Q: What stands out on this target is a phenylalanine: a greasy aromatic ring on a helix, in a site otherwise crowded with charged and polar side chains. The target is an EthD domain-containing protein from Bacillales, and the binder is an antibody Fv. Everything here is computed: a prediction model supplies both the structures and the rankings, and no assay has tested them. H: marks the heavy chain, L: the light chain, and numbers simply run along each chain as shown.
Target: MAKMVIMYEEPKDKEKFDEHYFNVHVPLGRNIPNIIKDSVHRVVGSQNTQLNLYLITILEFENMEKLQKAFASPEAKLAEEDGQNFFQYLEKPPIISIID
Starting binder, the first parent sequence: VH: EVQLQESGPSLVKPSQTLSLTCSVTGDSITSSFWSWIRKFPGNKLEYMGYILSSGSTLYHPSLKSRISITRDTSKNQYYLQLNSVTTEDTATYYCARGSLDYWGQGTSVTVSS VL: DIVLTQSPATLSVTPGDSVSLSCRASQSVEDLLHWYQQKSHESPRLLIKYATELHSGIPSRFSGSGSGTDFTLSINSVETEDFGMYFCQQIYWIYFTFGGGTKLEIK

Co-folded model of the target and the binder:
């Protein structure tokens, strides 16, 4: 089991971020091969952090090999490049972690 | 207020190219993504595709051999081209912002010889 | 493509009635479903985002519920300006699709 956790802090334009993220970015991400499950969670509270967390996306893969192959794919490249369309709505880039 | 207005011909002959313009005021076309939708006789809606703030596009697979969506950022306009039209392309065409929160008034296009 | 089936196709009611319109998806779309209204001679307008979120400026008599495959748009005490077409749309898959619509008409 391998997961990619993508954390976004509060956007400077929440409405336009949500619009692009849910209508464009999430569907592009679903086109990435080998994803077992994807989920998007709004953050309702945080403790012991300076981060103003807003939204967390979790992508599940069978193992690290499947995760690495997925992120080498042309579909993953398109999803990554889509960042240029919505980073204008963010103060900071997302925080990306890989976990087991 | 964000406003969108479609313009173009109301009559196009079969096998020709349908060309429509969407003029946007109250927002920059580079600060959002922009859609084309059409409504057929009988009230069926079809999402045709979008153009992103980067200029990249996504088209519905049933149209992707015939459709082109482009823009001119200096005019704050984006465009629809639909090649090789048939009578089945007769519809009201709408431009709309993003998650379709703002729509143009629509333009009726008839494909007829 | 994800197919959205709306029912009933036509619903005839008297102003003041409360109604529910159904949208069923051919596969789970989670909560990634929007609702639109189109009155005669008007452009569609967004009513409900993400299955349940009322769009800004939409009267509170409109509400949305459901997730997964089954969604409902409810209108509490229909007003004369509510007659027209209602469409659902999924944004779960990159190729967006609309339902076939429900016509709400005066009895």
């Amino acid at each position: 089991m391998a997961k990619m956790v993508i954390m976004y802090e509060e956007p400077k334009d929440k409405e336009k971020f949500d619009e692009h993220y849910f209508n464009v970015h999430v569907p592009l991400g679903r086109n990435i091969p080998n994803i077992i499950k994807d989920s998007v969670h709004r953050v309702v509270g945080s403790q012991n952090t300076q981060l103003n967390l807003y939204l967390i996306t979790i992508l599940e893969f069978e193992n690290m090999e499947k995760l690495q192959k997925a992120f080498a794919s042309p579909e993953a490249k398109l999803a990554e490049e889509d960042g240029q369309n919505f980073f204008q709505y963010l103060e900071k880039p997302p925080i990306i972690s890989i976990i087991d | 207020e964000v406003q969108l207005q479609e313009s173009g011909p109301s009559l196009v002959k079969p096998s020709q190219t349908l060309s429509l313009t969407c003029s946007v005021t109250g927002d920059s076309i580079t600060s959002s993504f922009w859609s084309w939708i059409r409504k057929f006789p009988g009230n069926k809606l079809e999402y045709m595709g979008y153009i992103l703030s980067s200029g990249s596009t996504l088209y519905h697979p049933s149209l992707k051999s015939r459709i082109s969506i482009t823009r001119d950022t200096s005019k704050n306009q984006y465009y629809l081209q639909l090649n090789s039209v048939t009578t089945e392309d007769t519809a009201t065409y709408y431009c709309a912002r993003g998650s379709l929160d703002y729509w143009g008034q629509g333009t009726s296009v008839t494909v007829s010889s | 493509d994800i197919v959205l089936t709306q029912s009933p196709a036509t619903l005839s009611v008297t102003p003041g009635d409360s109604v529910s319109l159904s949208c069923r998806a051919s596969q789970s779309v989670e909560d990634l479903l929007h609702w639109y209204q189109q009155k005669s001679h008007e452009s569609p307008r967004l009513l409900i985002k993400y299955a349940t979120e009322l769009h800004s400026g939409i009267p509170s008599r409109f509400s949305g519920s459901g997730s997964g495959t089954d969604f409902t748009l409810s209108i509490n005490s229909v007003e004369t300006e509510d007659f027209g077409m209602y469409f659902c749309q999924q944004i779960y898959w990159i190729y967006f699709t609309f339902g076939g619509g429900t016509k709400l008409e005066i009895k």
The ring is the target's F22. Near it lie the acids E15 and E19 and the bases K16 and R30. How does the first design, H:D27->Y + H:S99->R, compare with the parent sequence? One swap is in CDR-H1, the other in CDR-H3.

A: It ranks far lower, so the parent sequence stays. In the parent, H:D27 forms a salt bridge with the target's K16, while H:S99 hydrogen-bonds to E19 and packs against it. The model settles on no reliable contacts for either new residue. Tyrosine has no negative charge to offer K16, which may be part of the loss, but the two swaps are not separated.

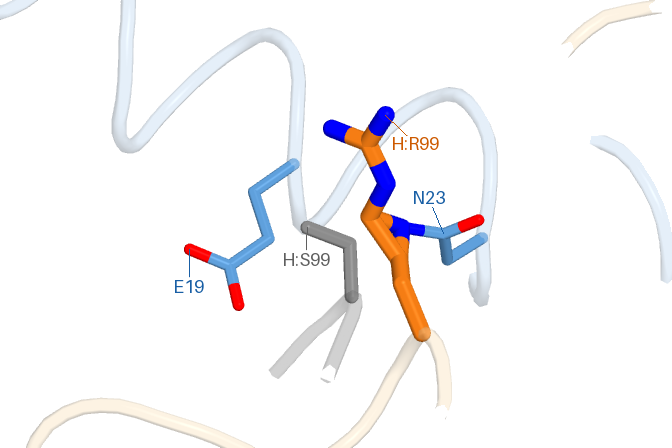
H:S99->R beside the target's E19 and N23, with the old side chain gray, the new one orange and the target's residues blue. Here and below, any dashes link polar atoms that lie close in one sampled model; the discussion ignores those that don't recur across predictions.

Q: Next, on the same parent: H:F33->I + L:H34->L, in CDR-H1 and CDR-L1?

A: Predicted binding is far weaker, and neither swap is kept. H:F33 packs against the target's E19, N23 and V24; L:H34 only grazes N23. The new contacts are too uncertain to read. Isoleucine is greasy but has no aromatic ring, which perhaps matters here, though L:H34->L could share the blame.

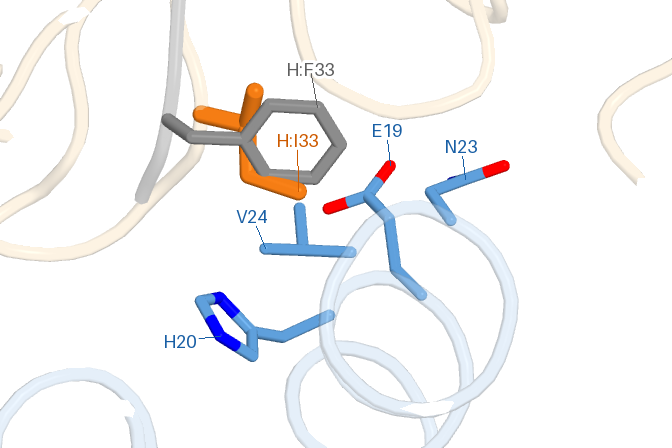
H:F33->I near the target's E19, H20, N23 and V24.

Q: And H:F33->I with two CDR-H2 swaps, H:L52->V + H:S53->V?

A: This design ranks lower too, though the drop is smaller than the previous one. The parent sequence is unchanged. Besides the H:F33 contacts, it puts at stake H:L52, which packs on the target's V24 and N85, and H:S53, whose side chain hydrogen-bonds to N85 and Q88. No trustworthy picture of the replacements emerges. Valine cannot make the side-chain hydrogen bonds of serine, a plausible cost, but three swaps came together.

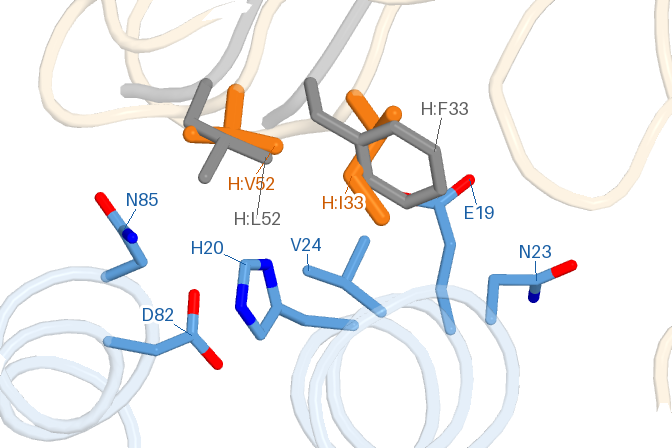
H:F33->I and H:L52->V near the target's E19, H20, N23, V24, D82 and N85.

Q: What about H:S99->G + L:W93->S, one swap in each chain's third CDR?

A: Predicted affinity increases, and both swaps pass into the parent sequence. On paper they give contacts away: H:S99 loses its hydrogen bonds to the target's E19, leaving H:G99 with slight touches on E19 and N23. L:W93 had packed on R30, whereas L:S93 only brushes P27. The listed contacts therefore don't explain the gain, and nothing shows which swap brings it.

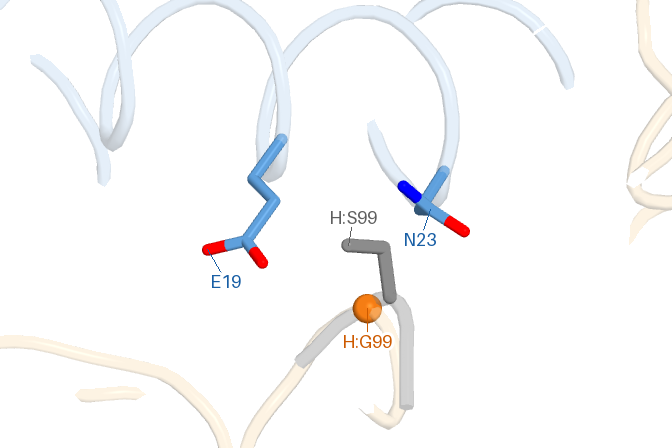
H:S99->G near the target's E19 and N23.

Q: From that new parent, how does H:F33->R + H:S54->D + L:Y50->F do, touching CDR-H1, CDR-H2 and CDR-L2?

A: It ranks far lower and is dropped. The parent has H:F33 on E19, N23 and V24 of the target, H:S54 packed on Q84 and hydrogen-bonded to N85, and L:Y50 packed on F22. None of the three replacements has a contact pattern that can be relied on. Swapping a greasy ring for a charged arginine probably costs packing at position 33, yet the share of each swap is unknown.

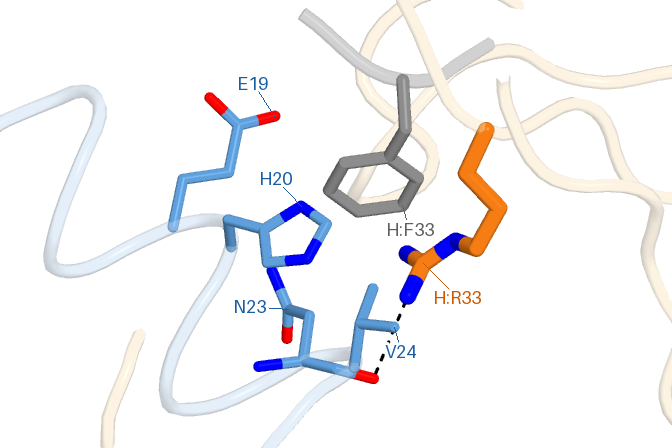
H:F33->R near the target's E19, H20, N23 and V24.

Q: Try H:S32->A + L:L32->Y, in the first CDR of each chain.

A: There is no real change: the design ranks about level, and the parent sequence stays as it is. H:A32 touches the target's K16 and Y89 as lightly as H:S32 did, and L:Y32 still packs on F22, as L:L32 does. H:F33 also picks up packing on H20. A greasy leucine and an aromatic tyrosine both seem able to sit against the target's ring.

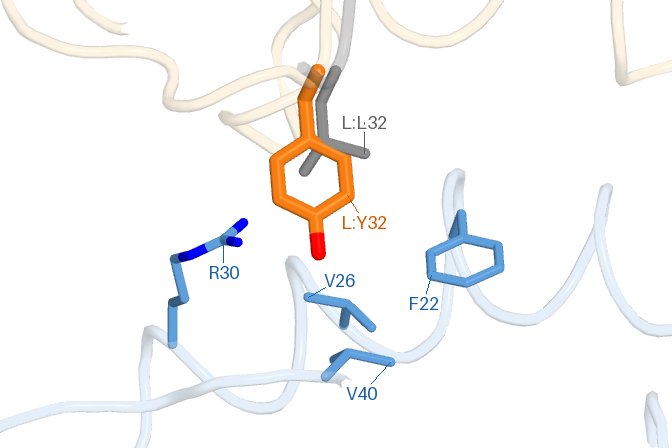
L:L32->Y near the target's F22, V26, R30 and V40.

Q: Does L:H34->S + L:I94->T, in CDR-L1 and CDR-L3, move the ranking?

A: It ranks higher, and both swaps join the parent sequence. Again the direct contacts shrink. L:S34 has no steady contact with the target, where L:H34 had grazed N23, and L:T94 merely touches P27 and N31, where L:I94 had packed on P27 and L28. Elsewhere, L:K49 gains a salt bridge with E15. That pairing of opposite charges may help, but the swaps cannot be credited separately.

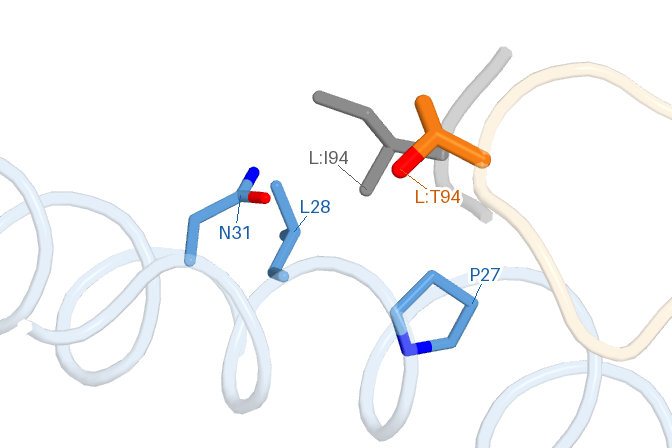
L:I94->T near the target's P27, L28 and N31.

Q: With those aboard, what becomes of H:S31->T + H:G98->V + L:Y50->V, in CDR-H1, CDR-H3 and CDR-L2?

A: Predicted affinity decreases by a large margin, so the parent sequence holds. There, H:S31 hydrogen-bonds through its backbone to the target's K16 and Y89 and through its side chain to K16. L:Y50 packs on F22, and H:G98 has no steady target contact. The variant's own contacts are not dependable. Valine offers F22 no aromatic partner, one possible reason among three swaps.

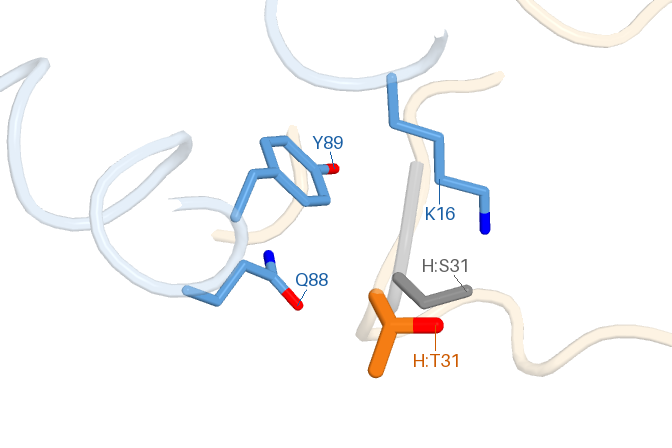
H:S31->T, laid onto the earlier design's pose, near the target's K16, Q88 and Y89.

Q: Staying in CDR-H1, how about H:T30->D + H:S31->N?

A: Predicted binding is weaker, and the swaps are not kept. This time the contacts can be followed. The backbone hydrogen bond from H:T30 to the target's Q88 fades to a light touch at H:D30. H:N31 keeps the backbone bonds to K16 and Y89 but loses the side-chain bond to K16, and neighboring H:S32 loses its own hydrogen bond to K16. Fewer polar links probably account for the drop, with no way to divide it between the swaps.

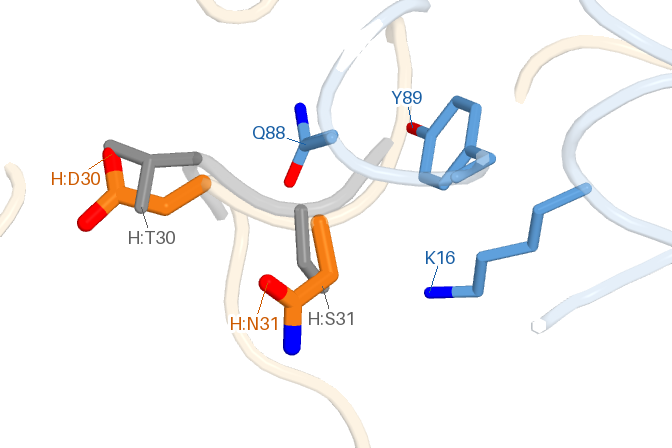
H:T30->D and H:S31->N near the target's K16, Q88 and Y89.

Q: And H:F33->Q + L:Y50->W, in CDR-H1 and CDR-L2?

A: Far lower in the ranking; the parent sequence stands. In it, H:F33 packs on the target's E19, H20, N23 and V24, and L:Y50 on F22. Where the new side chains go is unclear. Glutamine is polar and a poor stand-in for a greasy ring, a likely cost, although the bulkier tryptophan may also hurt.

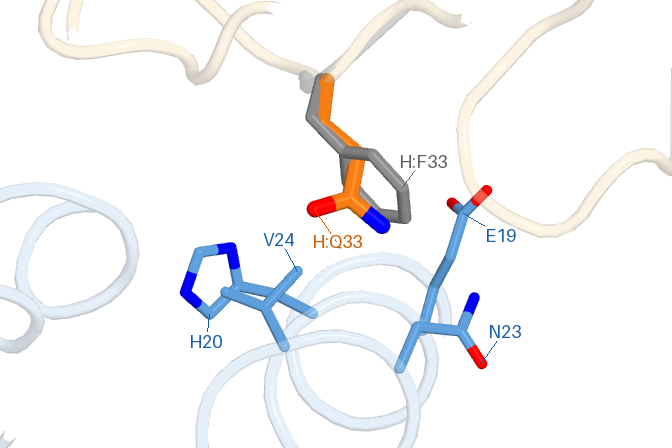
H:F33->Q near the target's E19, H20, N23 and V24.

Q: What if three loops change at once: H:S54->W + H:D101->E + L:Y92->R, in CDR-H2, CDR-H3 and CDR-L3?

A: Predicted binding is far weaker, and nothing is carried forward. H:S54 had packed on the target's Q84 and hydrogen-bonded to N85. H:D101 sits near E15 and E19, like charges that a glutamate would keep. L:Y92 packs on R30 and bonds to it through its backbone. The replacements' contacts are left unresolved. An arginine facing R30 would tend to be repelled, which may contribute, but the swaps are not isolated.

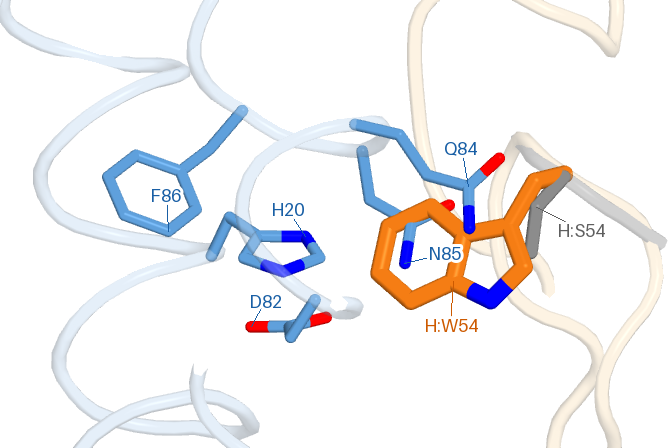
H:S54->W, laid onto the earlier design's pose, near the target's H20, D82, Q84, N85 and F86.

Q: Then H:F33->G + L:F96->W, in CDR-H1 and CDR-L3?

A: This one also ranks far lower, leaving the parent sequence in place. H:F33 packs on the target's E19, H20, N23 and V24, and L:F96 packs on N23. The model gives no firm contacts for the new pair. Glycine has no side chain to pack with, so lost greasy contact is a reasonable suspicion, with L:F96->W a possible accomplice.

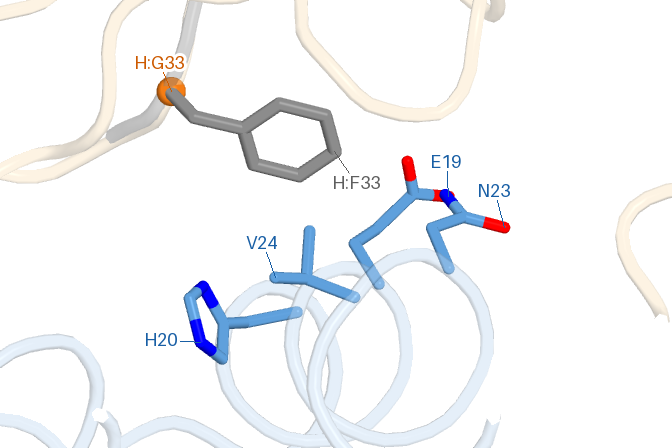
H:F33->G near the target's E19, H20, N23 and V24.

Q: How does H:D101->Y + L:T94->L + L:F96->V compare, with one swap in CDR-H3 and two in CDR-L3?

A: It ranks higher, and all three swaps enter the parent sequence. H:D101 had sat near the target's E15 and E19, negative beside negative; H:Y101 packs on E15 instead. H:R97 now forms salt bridges with both acids and packs on K16. L:L94 packs on P27 and L28, where L:T94 had only touched P27 and N31. There are losses as well: L:V96 has no steady contact in place of the packing on N23, and the bonds from L:K49 to E15 and H:S32 to K16 disappear. Removing a negative charge beside two acids plausibly helps, but the trio is not untangled.

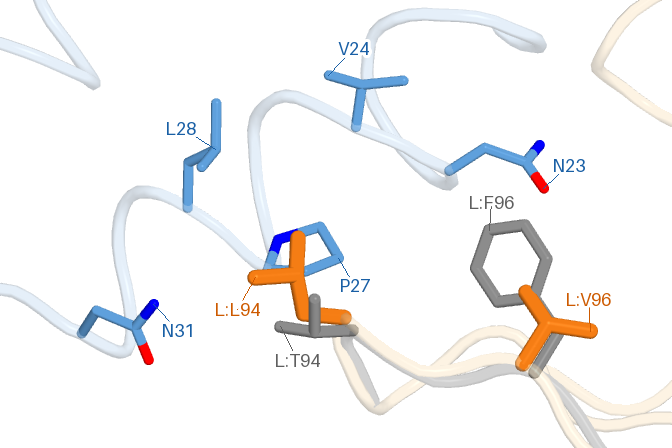
L:T94->L and L:F96->V near the target's N23, V24, P27, L28 and N31.

Q: On this newer parent, what does H:F33->L + H:G99->M + L:Y50->F do?

A: Predicted affinity decreases greatly, and the parent sequence is kept. At stake are the packing of H:F33 on the target's E19, H20, N23 and V24, the slight touches of H:G99 on E19 and N23, and the packing of L:Y50 on F22. No replacement shows contacts worth trusting. Leucine is greasy but ringless, so the aromatic character of H:F33 may matter; the other two swaps leave that open.

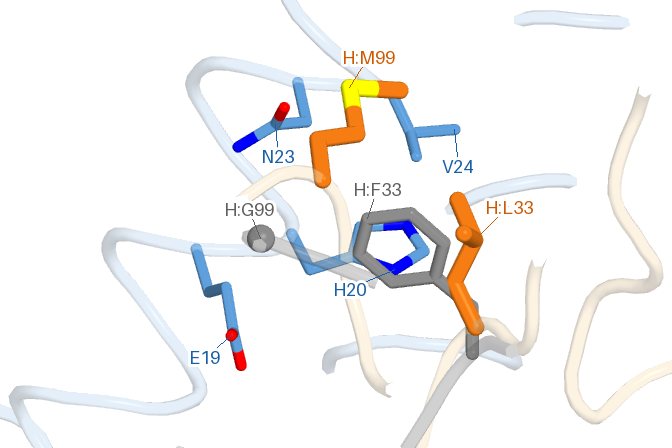
H:F33->L and H:G99->M, laid onto the earlier design's pose, near the target's E19, H20, N23 and V24.

Q: Two gentle-looking CDR-L3 swaps, then: L:I91->L + L:L94->F?

A: They rank far lower and are dropped. L:L91 still packs on the target's N23 but loses F22, while L:F94 keeps the same partners as L:L94, namely P27 and L28. Losing greasy contact with F22 may matter, but so small a change in contacts does not account for so large a fall.

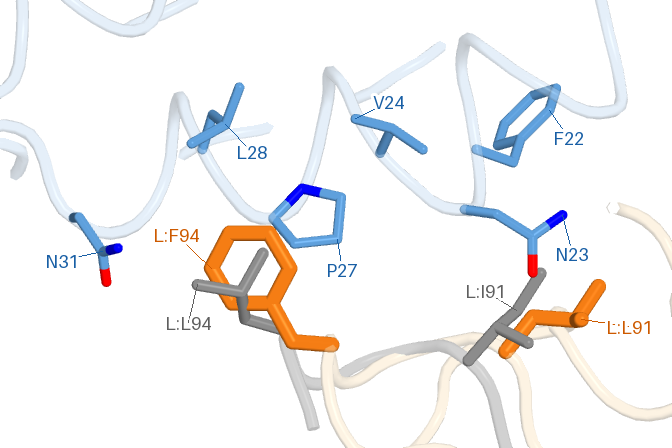
L:I91->L and L:L94->F near the target's F22, N23, V24, P27, L28 and N31.

Q: Does adding bulk and charge, with H:S31->W + H:S53->R + L:Y50->E, do anything for the parent?

A: Predicted binding is far weaker, so the parent sequence stays, even though several contacts appear. H:W31 packs on the target's K16, Q88 and Y89 but loses the hydrogen bonds to K16. H:R53 packs on N85 and Q88 and bonds to Q84 and Q88. L:E50 trades the packing on F22 for a salt bridge with R42. Giving up an aromatic partner for F22 is one possible cost; the contacts alone do not settle the matter.

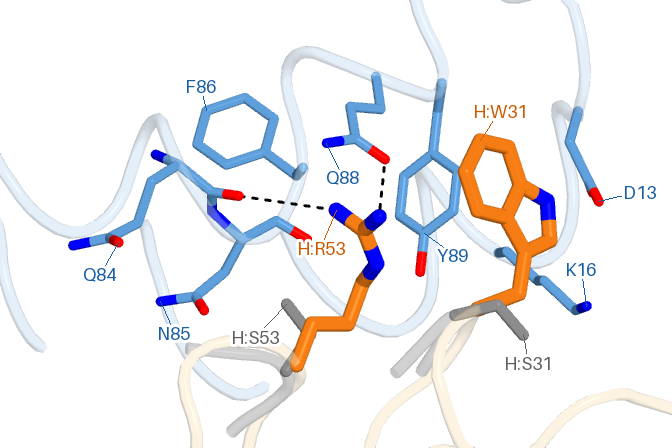
H:S31->W and H:S53->R near the target's D13, K16, Q84, N85, F86, Q88 and Y89.

Q: What of H:G99->D + L:S93->I, back in the two third CDRs?

A: The design ranks far lower, and neither swap is retained. H:D99 packs on the target's E19 and bonds to it through its backbone, but also brings a like charge close. H:R97 loses its packing on K16, and H:Y101 its packing on E15. L:I93 touches P27 as lightly as L:S93 did. Repulsion between the two acids is the likeliest cause, though L:S93->I is not ruled out.

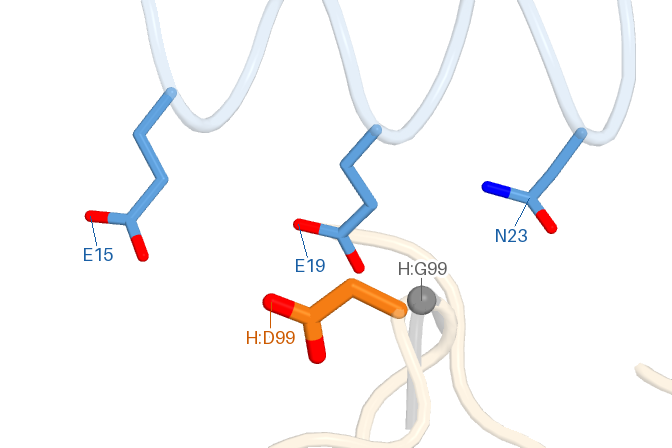
H:G99->D near the target's E15, E19 and N23.

Q: And H:F33->M + L:Y92->W, in CDR-H1 and CDR-L3?

A: Predicted affinity decreases, though less sharply, and the parent sequence remains. H:M33 keeps its packing on the target's N23 and V24 but lets go of E19 and H20. L:W92 holds both of the R30 contacts that L:Y92 makes. Elsewhere, H:S32 gains a hydrogen bond to K16 and H:L52 packs on H20, while L:L32 comes away from F22. Methionine is greasy but not aromatic, which may explain the narrower packing.

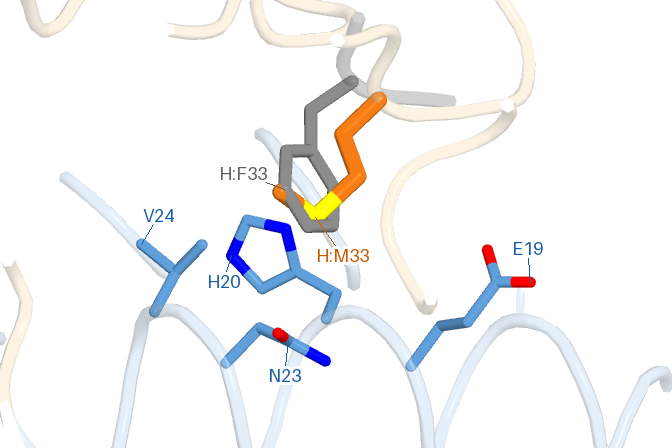
H:F33->M near the target's E19, H20, N23 and V24.

Q: Which design stands at the top, and how far has it come?

A: The best is the parent sequence that gained H:D101->Y + L:T94->L + L:F96->V. Against the starting binder it carries H:S99->G, H:D101->Y, L:H34->S, L:W93->S, L:I94->L and L:F96->V, and it ranks far higher.
Final binder: VH: EVQLQESGPSLVKPSQTLSLTCSVTGDSITSSFWSWIRKFPGNKLEYMGYILSSGSTLYHPSLKSRISITRDTSKNQYYLQLNSVTTEDTATYYCARGGLYYWGQGTSVTVSS VL: DIVLTQSPATLSVTPGDSVSLSCRASQSVEDLLSWYQQKSHESPRLLIKYATELHSGIPSRFSGSGSGTDFTLSINSVETEDFGMYFCQQIYSLYVTFGGGTKLEIK

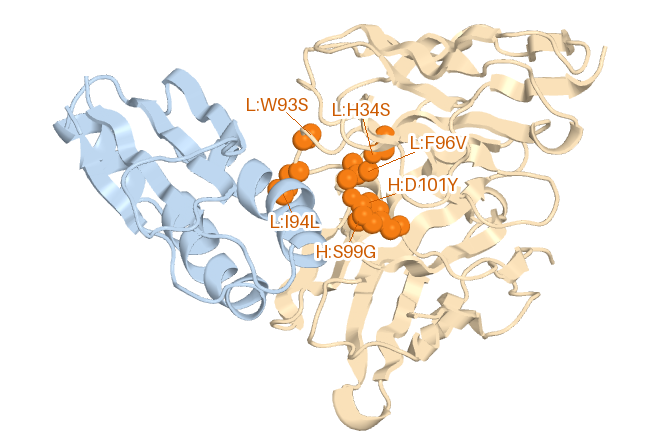
The whole final complex, with the target pale blue, the binder pale orange and the side chains that differ from the start shown as orange spheres.

Q: So what does this target want from a binder?

A: The predictions favor an aromatic phenylalanine at H:33, packed on the target's E19, H20, N23 and V24. Isoleucine, leucine, methionine, glutamine, glycine and arginine all rank lower there, though always with a partner swap. For the target's F22, they favor keeping tyrosine at L:50 and isoleucine at L:91, with a greasy or aromatic residue at L:32. Every design that changes L:50 falls far, but none changes it alone.

Around K16, Q88 and N85, small polar residues serve well: H:T30, H:S31, H:S53 and H:S54 supply hydrogen bonds, and H:D27 adds a salt bridge to K16. Designs that alter these positions all rank lower, again in combination. L:Y92 suits R30, while arginine there is a doubtful choice.

Near E15 and E19, the advice is to avoid extra negative charge. Tyrosine at H:101 sits in the best design alongside H:R97, which bridges both acids, and glycine at H:99 fares better than arginine, methionine or aspartate in the combinations tried. At L:94, leucine packs well on P27 and L28, and the best design gets by with small residues at L:34, L:93 and L:96. More contacts do not guarantee a higher ranking: some swaps that shed them rise, and some that add them fall.